Researcher: The target is a CpXC domain-containing protein from unclassified Muribaculaceae, or possibly one domain of it: MIPGPANILSCPFCGSEKEVMSLVSGNTFGGTVWSDTRREYPMLPEVSPIQQCPHCKKYYFIEQAKREYSKDPESEMRSFMKLGNLSFQELKEAINQMESLSLSKMQRWILNHQYFMAYNDAFRRQTETVAFPPSEEDEAFYQQVIEELLDGIDQSSDYELFHAELLRETGRFEEAKEVLSHHKNEEDRWVVDAMLRHINDEDTLPFLLIKEGEVVG

The starting design is a 90-residue minibinder: DDELVERYVERIIEAVEYFLENEAPDPDDPDYDPETTARYINDIIEVGLRENGFVVLNSSGANRIVREYEETGKLDFEELREYLRRVMRR

A model of the two together, with the target as the first chain:
């Protein structure tokens, strides 16, 4: 992985600038893949499609920001060292802020998918002192987000596994099995079999499919 | 959404084209490894899709397109565009 110069984003609301990481090159080698589609690639750090302005605190899509490469040679390491994702609480704030906007279907999907990943990241990082689920109110909002994601799927075979995962995570096991029964791609049999095992165990939590480059699901 | 989808599609296509023109080994090169080169193409596609929440857990149409490149040294860019459009439109 080779970091590049930071991208300088200009807030579309107030013009205030922030730096986000860029990459010259990276790869998916040694990656970890979860059933909920979370990918953790040590050589491909993620830059969130949703950013928060450091001045006005409004959230915006990174695509809406004017951007230029930094000319500061120290920006590569500085922006890489500041890499971080929004929490699911921050993404809920973003969803609520943008509720008054006329979002496209793609923008709504991006927001909801980011929230879904971040909520499950709280599960992945839970400790004995940090309980999961975080609260009944957070879990209710998470369920609402899942329903919106389900509504956004057009029954494409490319999304059958994700469809089944959303159903499994909400305890809709028979519906998840029905969706999986239609998935005929033989190369995916091992994923289907893993999902079916977790369905049979009535497990609604994300689980590992690949750990550090090795199939474990 | 159509304009946004096309913008993301073309960004991914341009990244793949850049790789093939400037970084990938020539298929006649004794160091050419078609499996490794195909893996890099797949990585570029996956990165472009992931940044916007278009994640596919399974082997996909991209897997078939990438496998054809591995076998023949040729990548069907129109088929890749069609796959990317399908995934992004859901």
């Amino acid at each position: 992985m080779i970091p590049g110069p930071a991208n300088i984003l200009s807030c579309p609301f107030c013009g205030s600038e922030k730096e986000v990481m860029s990459l010259v090159s990276g790869n998916t080698f040694g990656g970890t893949v979860w059933s909920d589609t979370r990918r953790e690639y040590p050589m491909l750090p993620e830059v969130s499609p949703i950013q928060q302005c450091p001045h006005c605190k409004k959230y915006y899509f990174i695509e809406q920001a004017k951007r230029e490469y930094s000319k500061d040679p120290e920006s590569e390491m500085r922006s890489f060292m500041k890499l971080g994702n929004l929490s699911f609480q921050e993404l809920k704030e973003a969803i609520n802020q943008m509720e008054s906007l006329s979002l496209s279907k793609m923008q709504r999907w991006i927001l909801n998918h980011q929230y879904f990943m971040a909520y499950n990241d709280a599960f992945r990082r839970q400790t004995e002192t940090v309980a999961f689920p975080p609260s009944e109110e957070d879990e209710a909002f998470y369920q609402q987000v899942i329903e919106e994601l389900l509504d956004g799927i057009d029954q494409s075979s490319d999304y059958e596994l994700f469809h089944a995962e959303l159903l499994r995570e909400t305890g809709r096991f028979e519906e998840a099995k029905e969706v999986l029964s239609h998935h005929k791609n033989e190369e995916d049999r091992w994923v289907v079999d893993a999902m079916l095992r977790h369905i049979n165990d009535e497990d609604t939590l994300p689980f590992l499919l690949i750990k550090e480059g090795e199939v474990v699901g | 959404d159509d304009e946004l989808v096309e913008r993301y599609v073309e960004r991914i296509i341009e990244a793949v084209e850049y790789f093939l023109e400037n970084e990938a080994p020539d298929p006649d090169d004794p160091d050419y490894d078609p499996e490794t080169t195909a893996r890099y193409i797949n990585d570029i596609i996956e990165v472009g899709l992931r940044e916007n929440g278009f994640v596919v857990l399974n082997s996909s149409g991209a897997n078939r397109i990438v496998r054809e490149y591995e076998e023949t040294g040729k990548l069907d860019f129109e088929e890749l565009r069609e796959y990317l459009r399908r995934v992004m439109r859901r």

Where do they meet?

Modeller: The binder's first helix lies against target E63 and M106, and its second against target T28, R39, Y41 and L44. The following loop runs past target W109, T37, L161 and D188, and the tail reaches target D158 and Y159. All structures and outcomes here are computed predictions, not measurements.

Researcher: Would R to D at position 7, L to I at 57 and R to Y at 89 be a gain or a loss for binding?

Modeller: A predicted loss. Binder L57 rests against target T37 and L161, while the arginines only graze target E63 and D154. Aspartate might repel E63, but the mutant cannot be placed reliably, so the cause is uncertain.

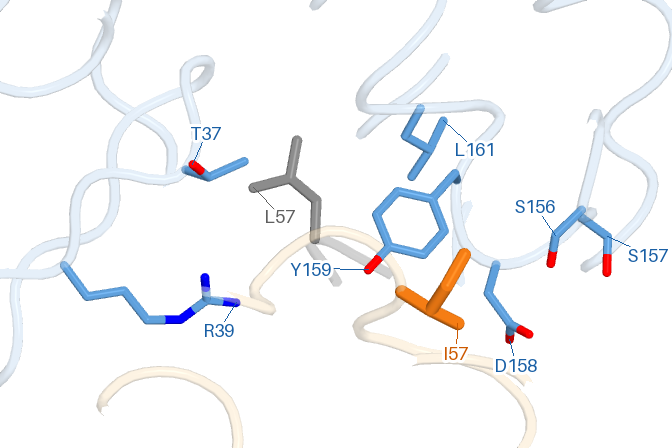
L to I at 57 near target T37 and L161, with the mutant overlaid on the earlier pose (old side chain gray, new orange, target blue). In every panel, a dashed line is a polar contact in that particular model; the description keeps to bonds found in a majority of the models.

Researcher: Assume E to I at position 51, Y to E at 83 and R to K at 89. Is binding predicted to drop?

Modeller: Yes, steeply. The original residues only brush target P49, D158 and D154, respectively, and the mutant has no dependable pose. Glutamate near target D158 could be unfavorable, but such light contacts hardly explain the drop.

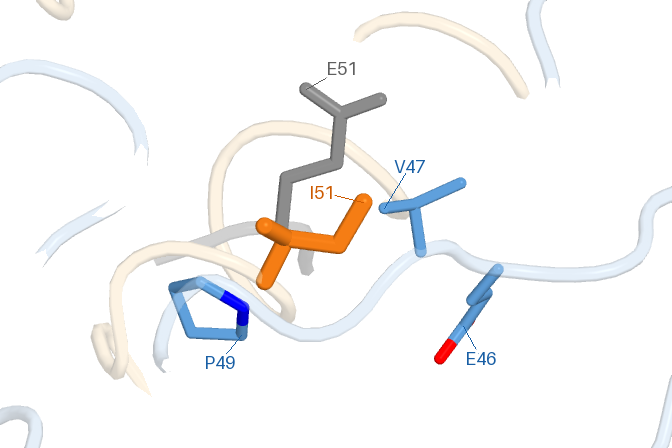
E to I at 51 near target E46, V47 and P49.

Researcher: Evaluate V to I at position 47, V to Q at 55 and N to S at 58 against the parent sequence.

Modeller: This mutant probably outperforms it. Binder I47, in the second helix, stays against target L44. In the loop, Q55 trades valine's packing against target T37 and R39 for a hydrogen bond to R39, and S58 preserves the hydrogen bond to target D188. Polar side chains plausibly suit those charged partners, though the credit cannot be divided. All three mutations enter the parent sequence.

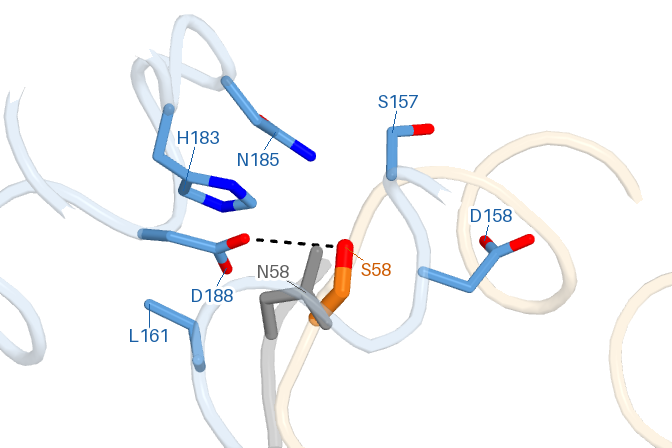
N to S at 58 near target D158, L161 and D188.

Researcher: Do R to D at position 50, N to V at 52 and F to Q at 54 push affinity up or down?

Modeller: Neither direction, the predictions suggest. Binder D50 loses arginine's hydrogen bonds to the backbone of target L44 and P45, and position 52 stays peripheral. Q54 exchanges phenylalanine's hydrophobic contact with target M106, W109 and I110 for hydrogen bonding to target Y159. Losses and gains may cancel, and the parent sequence stays.

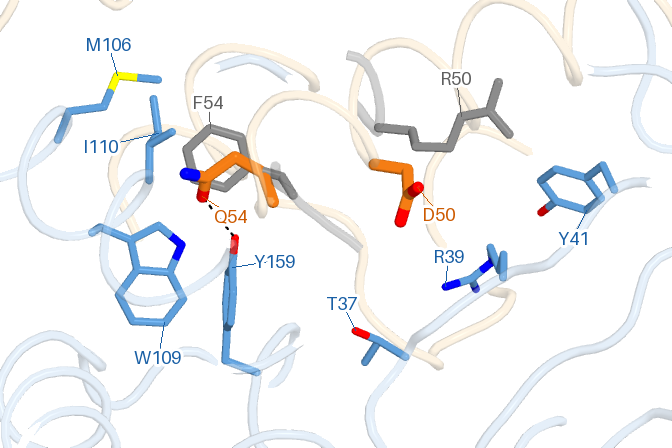
F to Q at 54 and R to D at 50 near target R39, W109 and Y159.

Researcher: Do L to G at position 4, S to D at 58 and R to Y at 90 leave binding unchanged?

Modeller: No, predicted binding falls sharply. No trustworthy pose emerges, so I can only infer why. Glycine removes the binder leucine that covers target M106 and may loosen the first helix. Aspartate brings negative charge toward target D188, serine's hydrogen-bond partner. Tyrosine replaces an arginine lying against target W109 and Y159.

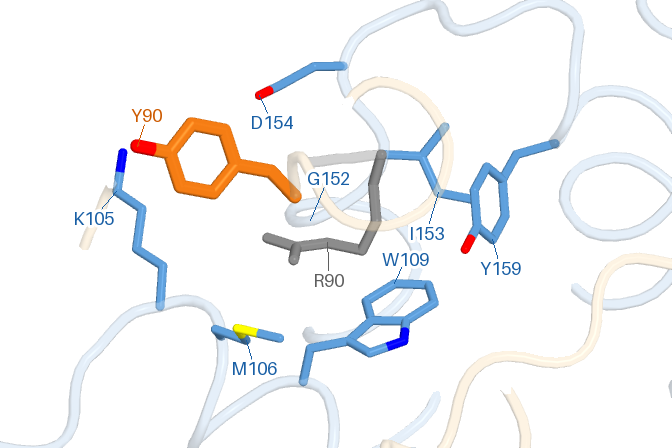
R to Y at 90 near target W109 and Y159, with the mutant overlaid on the earlier pose.

Researcher: Which direction does binding move with V to I at position 5, R to K at 64 and M to F at 88?

Modeller: Upward, in the prediction. Binder I5 reaches target M106, which valine only skims, and F88 takes over methionine's contact with the same residue. Position 64 has no lasting target contact either way. Fuller hydrophobic cover of M106 is a plausible reason, although no mutation is isolated. All three carry forward.

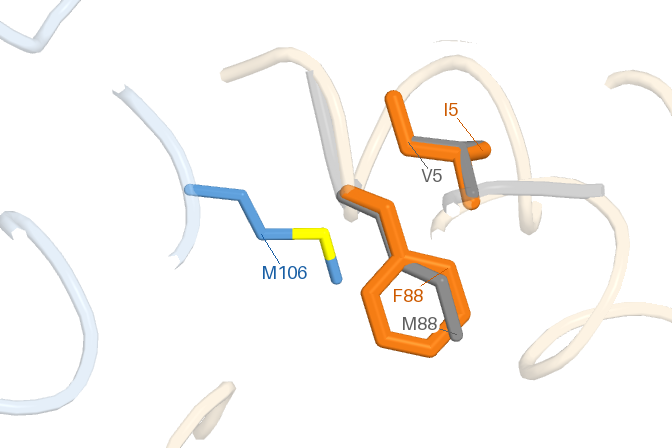
M to F at 88 and V to I at 5 beside target M106.

Researcher: Would D to M at position 1, R to M at 7 and L to I at 57 be a gain or a loss?

Modeller: A large predicted loss. Binder D1 hydrogen-bonds to target S104 and the backbone of K105 and M106, as an aspartate capping a helix does. Methionine cannot do that. M7 still touches target E63 but forfeits arginine's salt bridge, while I57 remains against target T37 and L161. The lost polar contacts are the likelier cause.

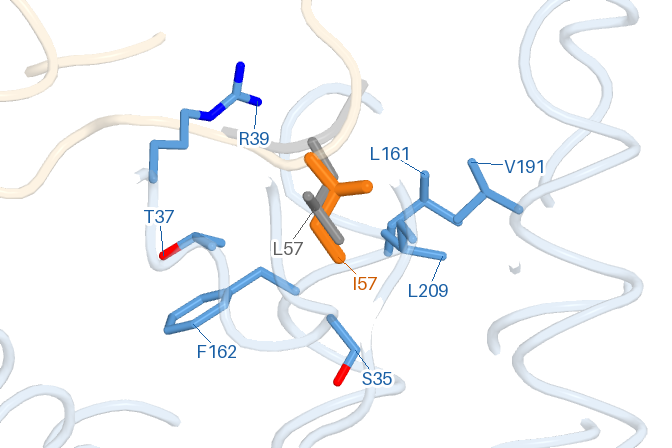
L to I at 57 near target S35, T37 and L161.

Researcher: Assume D to N at position 43, Y to L at 83 and R to F at 90. Is binding predicted to drop?

Modeller: Yes, it is. Binder N43 still hydrogen-bonds to target T28 but loses aspartate's bond to that residue's backbone. Position 83 remains marginal. F90 spreads across target K105, M106, W109 and Y159, yet binder D1 and V87 lose packing against M106 and Y159, so the ring may displace useful contacts.

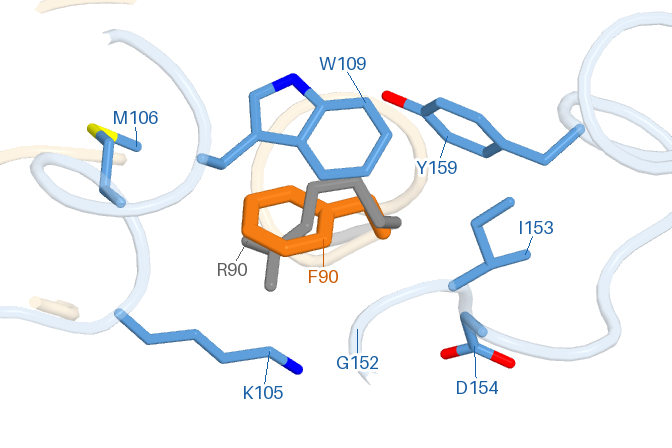
R to F at 90 near target M106, W109 and Y159.

Researcher: Evaluate S to F at position 59 against the parent sequence.

Modeller: It probably underperforms. The serine, in the binder's third helix, just grazes target D188, whereas phenylalanine settles among target V33, S35, T37, L161, V191 and L209. Meanwhile binder D1 loses packing against target M106, and binder E46 against target R39. Accommodating the ring may shift the binder at a cost elsewhere.

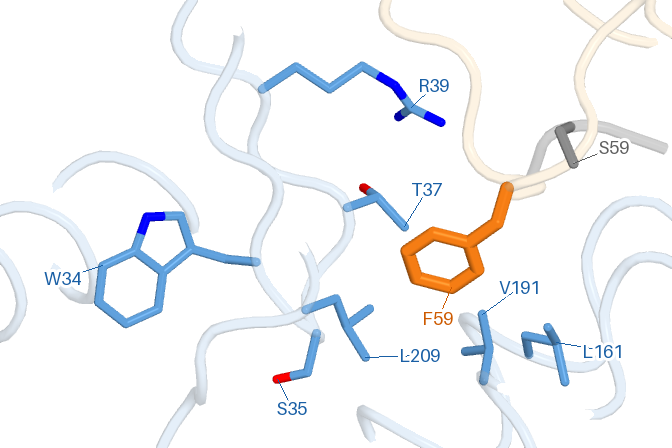
S to F at 59 near target T37, L161 and V191, with the old binder overlaid on the new pose.

Researcher: What is your view on R to P at position 90: up or down?

Modeller: Up, as modelled. At the binder's tip, proline keeps arginine's contact with target W109 and Y159 and the backbone hydrogen bond with target D154, while giving up the bond to target G152. The contacts alone don't explain the gain. Perhaps a compact, rigid ring fits the aromatic pair with less loss of flexibility. P90 joins the parent sequence.

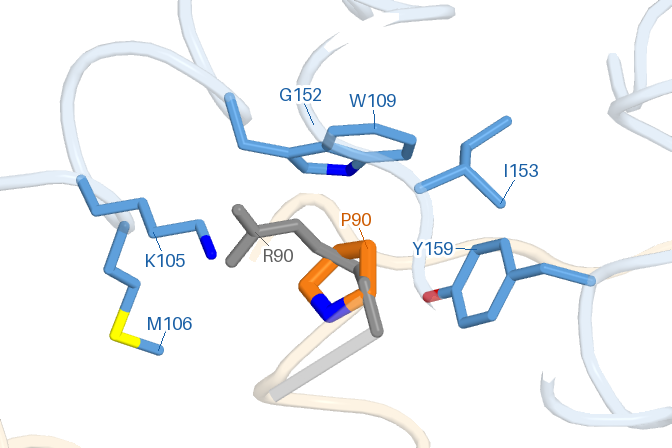
R to P at 90 near target W109, G152 and Y159.

Researcher: Does G to L at position 48 leave binding unchanged?

Modeller: Yes, essentially unchanged in the prediction. Neither residue at this second-helix position engages the target consistently. Binder G53 loses its backbone hydrogen bond to target H113 without evident cost. The parent sequence keeps glycine.

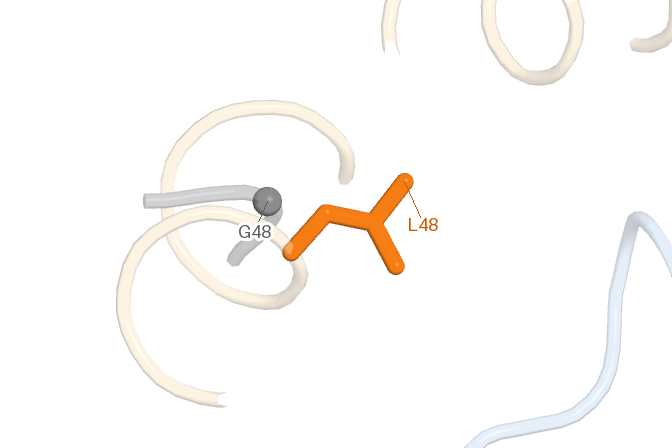
G to L at 48, with no target residue close enough to show.

Researcher: Which direction does binding move with R to L at position 39, I to V at 47 and L to Q at 57?

Modeller: Far downward, by prediction. Binder L39 loses arginine's contact with target F29. V47 keeps target L44 but no longer reaches T28 and F80 as isoleucine does. Q57 gains a hydrogen bond to the backbone of target S35, but puts a polar amide against target L161, where leucine seems better suited. Any of these could contribute.

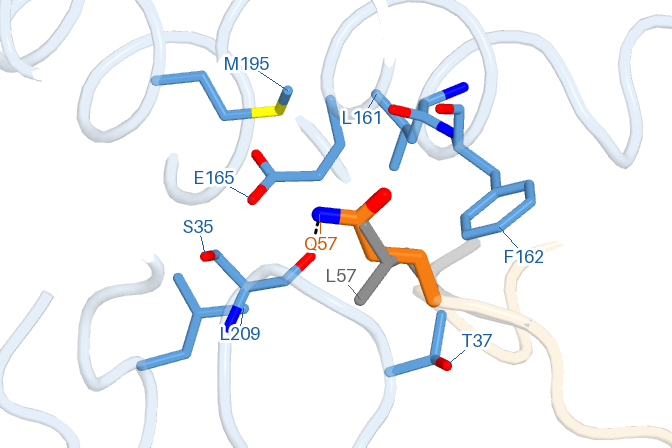
L to Q at 57 near target S35, T37 and L161.

Researcher: Would G to N at position 61 be a gain or a loss?

Modeller: Neither, as computed. Glycine has no regular partner, and asparagine adds a hydrogen bond from the binder's third helix to target D158. Binder S60 gains one to target D188, while binder G53 loses its bond to target H113. The new bonds may do little more than replace bonds to water. The mutation is not kept.

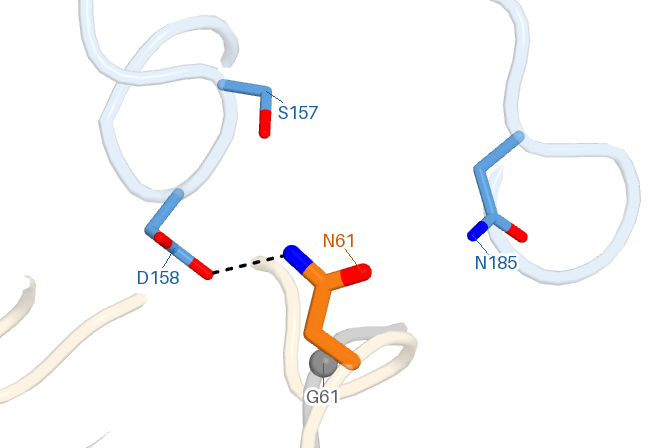
G to N at 61 near target S157, D158 and N185.

Researcher: Assume E to V at position 46, V to L at 56 and S to A at 60. Is binding predicted to drop?

Modeller: No, it is predicted to stay level. Binder V46 still lies against target T28 and Y41, but without glutamate's salt bridge to target R39 or hydrogen bond to Y41. L56 preserves the backbone bond to R39 and the contact with target Y159. A60 touches target N185 without serine's hydrogen bond. Those side-chain bonds look dispensable in this combination, and the parent sequence stands.

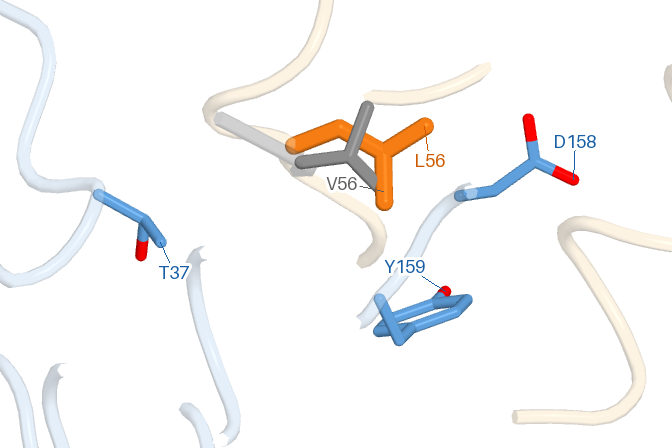
V to L at 56 near target T37, D158 and Y159.

Researcher: Evaluate I to V at position 47, F to T at 54 and S to G at 60 against the parent sequence.

Modeller: It probably underperforms by a wide margin. Binder V47 again falls short of target T28 and F80. T54 gives up the ring's contact with target M106, W109 and I110, without the hydrogen bonds to target Y159 that glutamine makes there. G60 loses serine's hold on target N185. Shrinking all three side chains likely leaves gaps.

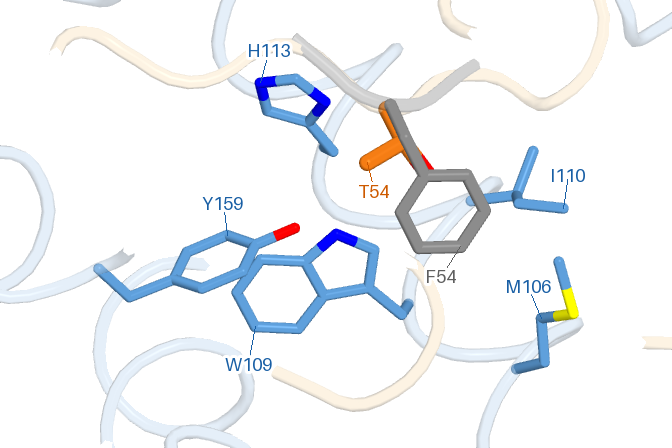
F to T at 54 near target M106, W109 and I110.

Researcher: Does S to L at position 59 push affinity up or down?

Modeller: Neither direction, it seems from the prediction. Where serine only skims target D188, binder L59 hydrogen-bonds to it through the backbone, and its side chain gains no packing. Leucine may simply avoid the shift suspected with phenylalanine. The parent sequence keeps serine.

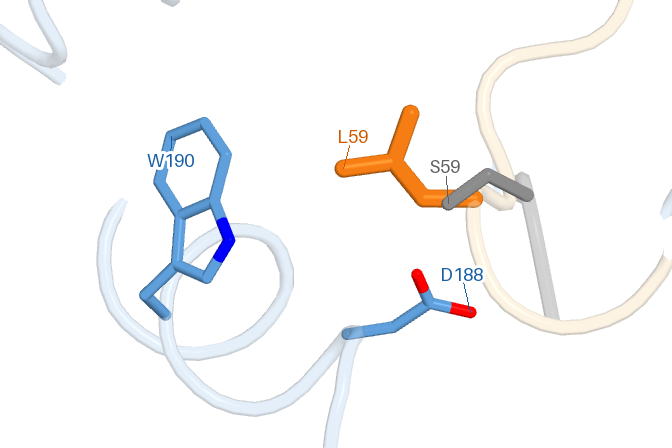
S to L at 59 near target D188 and W190.

Researcher: Which design comes out best overall?

Modeller: The one carrying I5, I47, Q55, S58, K64, F88 and P90. It is predicted to bind far better than the start, with a confidently modelled interface: DDELIERYVERIIEAVEYFLENEAPDPDDPDYDPETTARYINDIIEIGLRENGFQVLSSSGANKIVREYEETGKLDFEELREYLRRVFRP

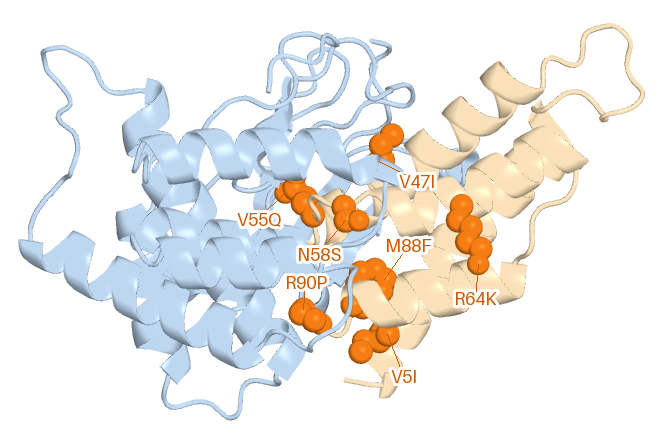
The final complex, with the target pale blue, the binder pale orange and side chains that differ from the start as orange spheres.

Researcher: What does this target want from a binder?

Modeller: The predictions favor hydrophobic cover of target M106 by binder L4, I5, F54 and F88, and proline at 90 against target W109 and Y159. They favor isoleucine at 47, reaching target T28, L44 and F80, and leucine at 57, against target T37 and L161. The favored polar anchors are binder D1 at target S104 to M106, R7 and R11 at target E63, D43 at target T28, Q55 at the backbone of target T37, and S58 at target D188.

They disfavor phenylalanine at 59 and, less certainly because the mutations come in groups, aromatics at 90, smaller residues at 4 and 47, threonine at 54, aspartate at 58, and replacing D1, R7 or L57. Extra contacts at 59 or 61 bring no predicted benefit.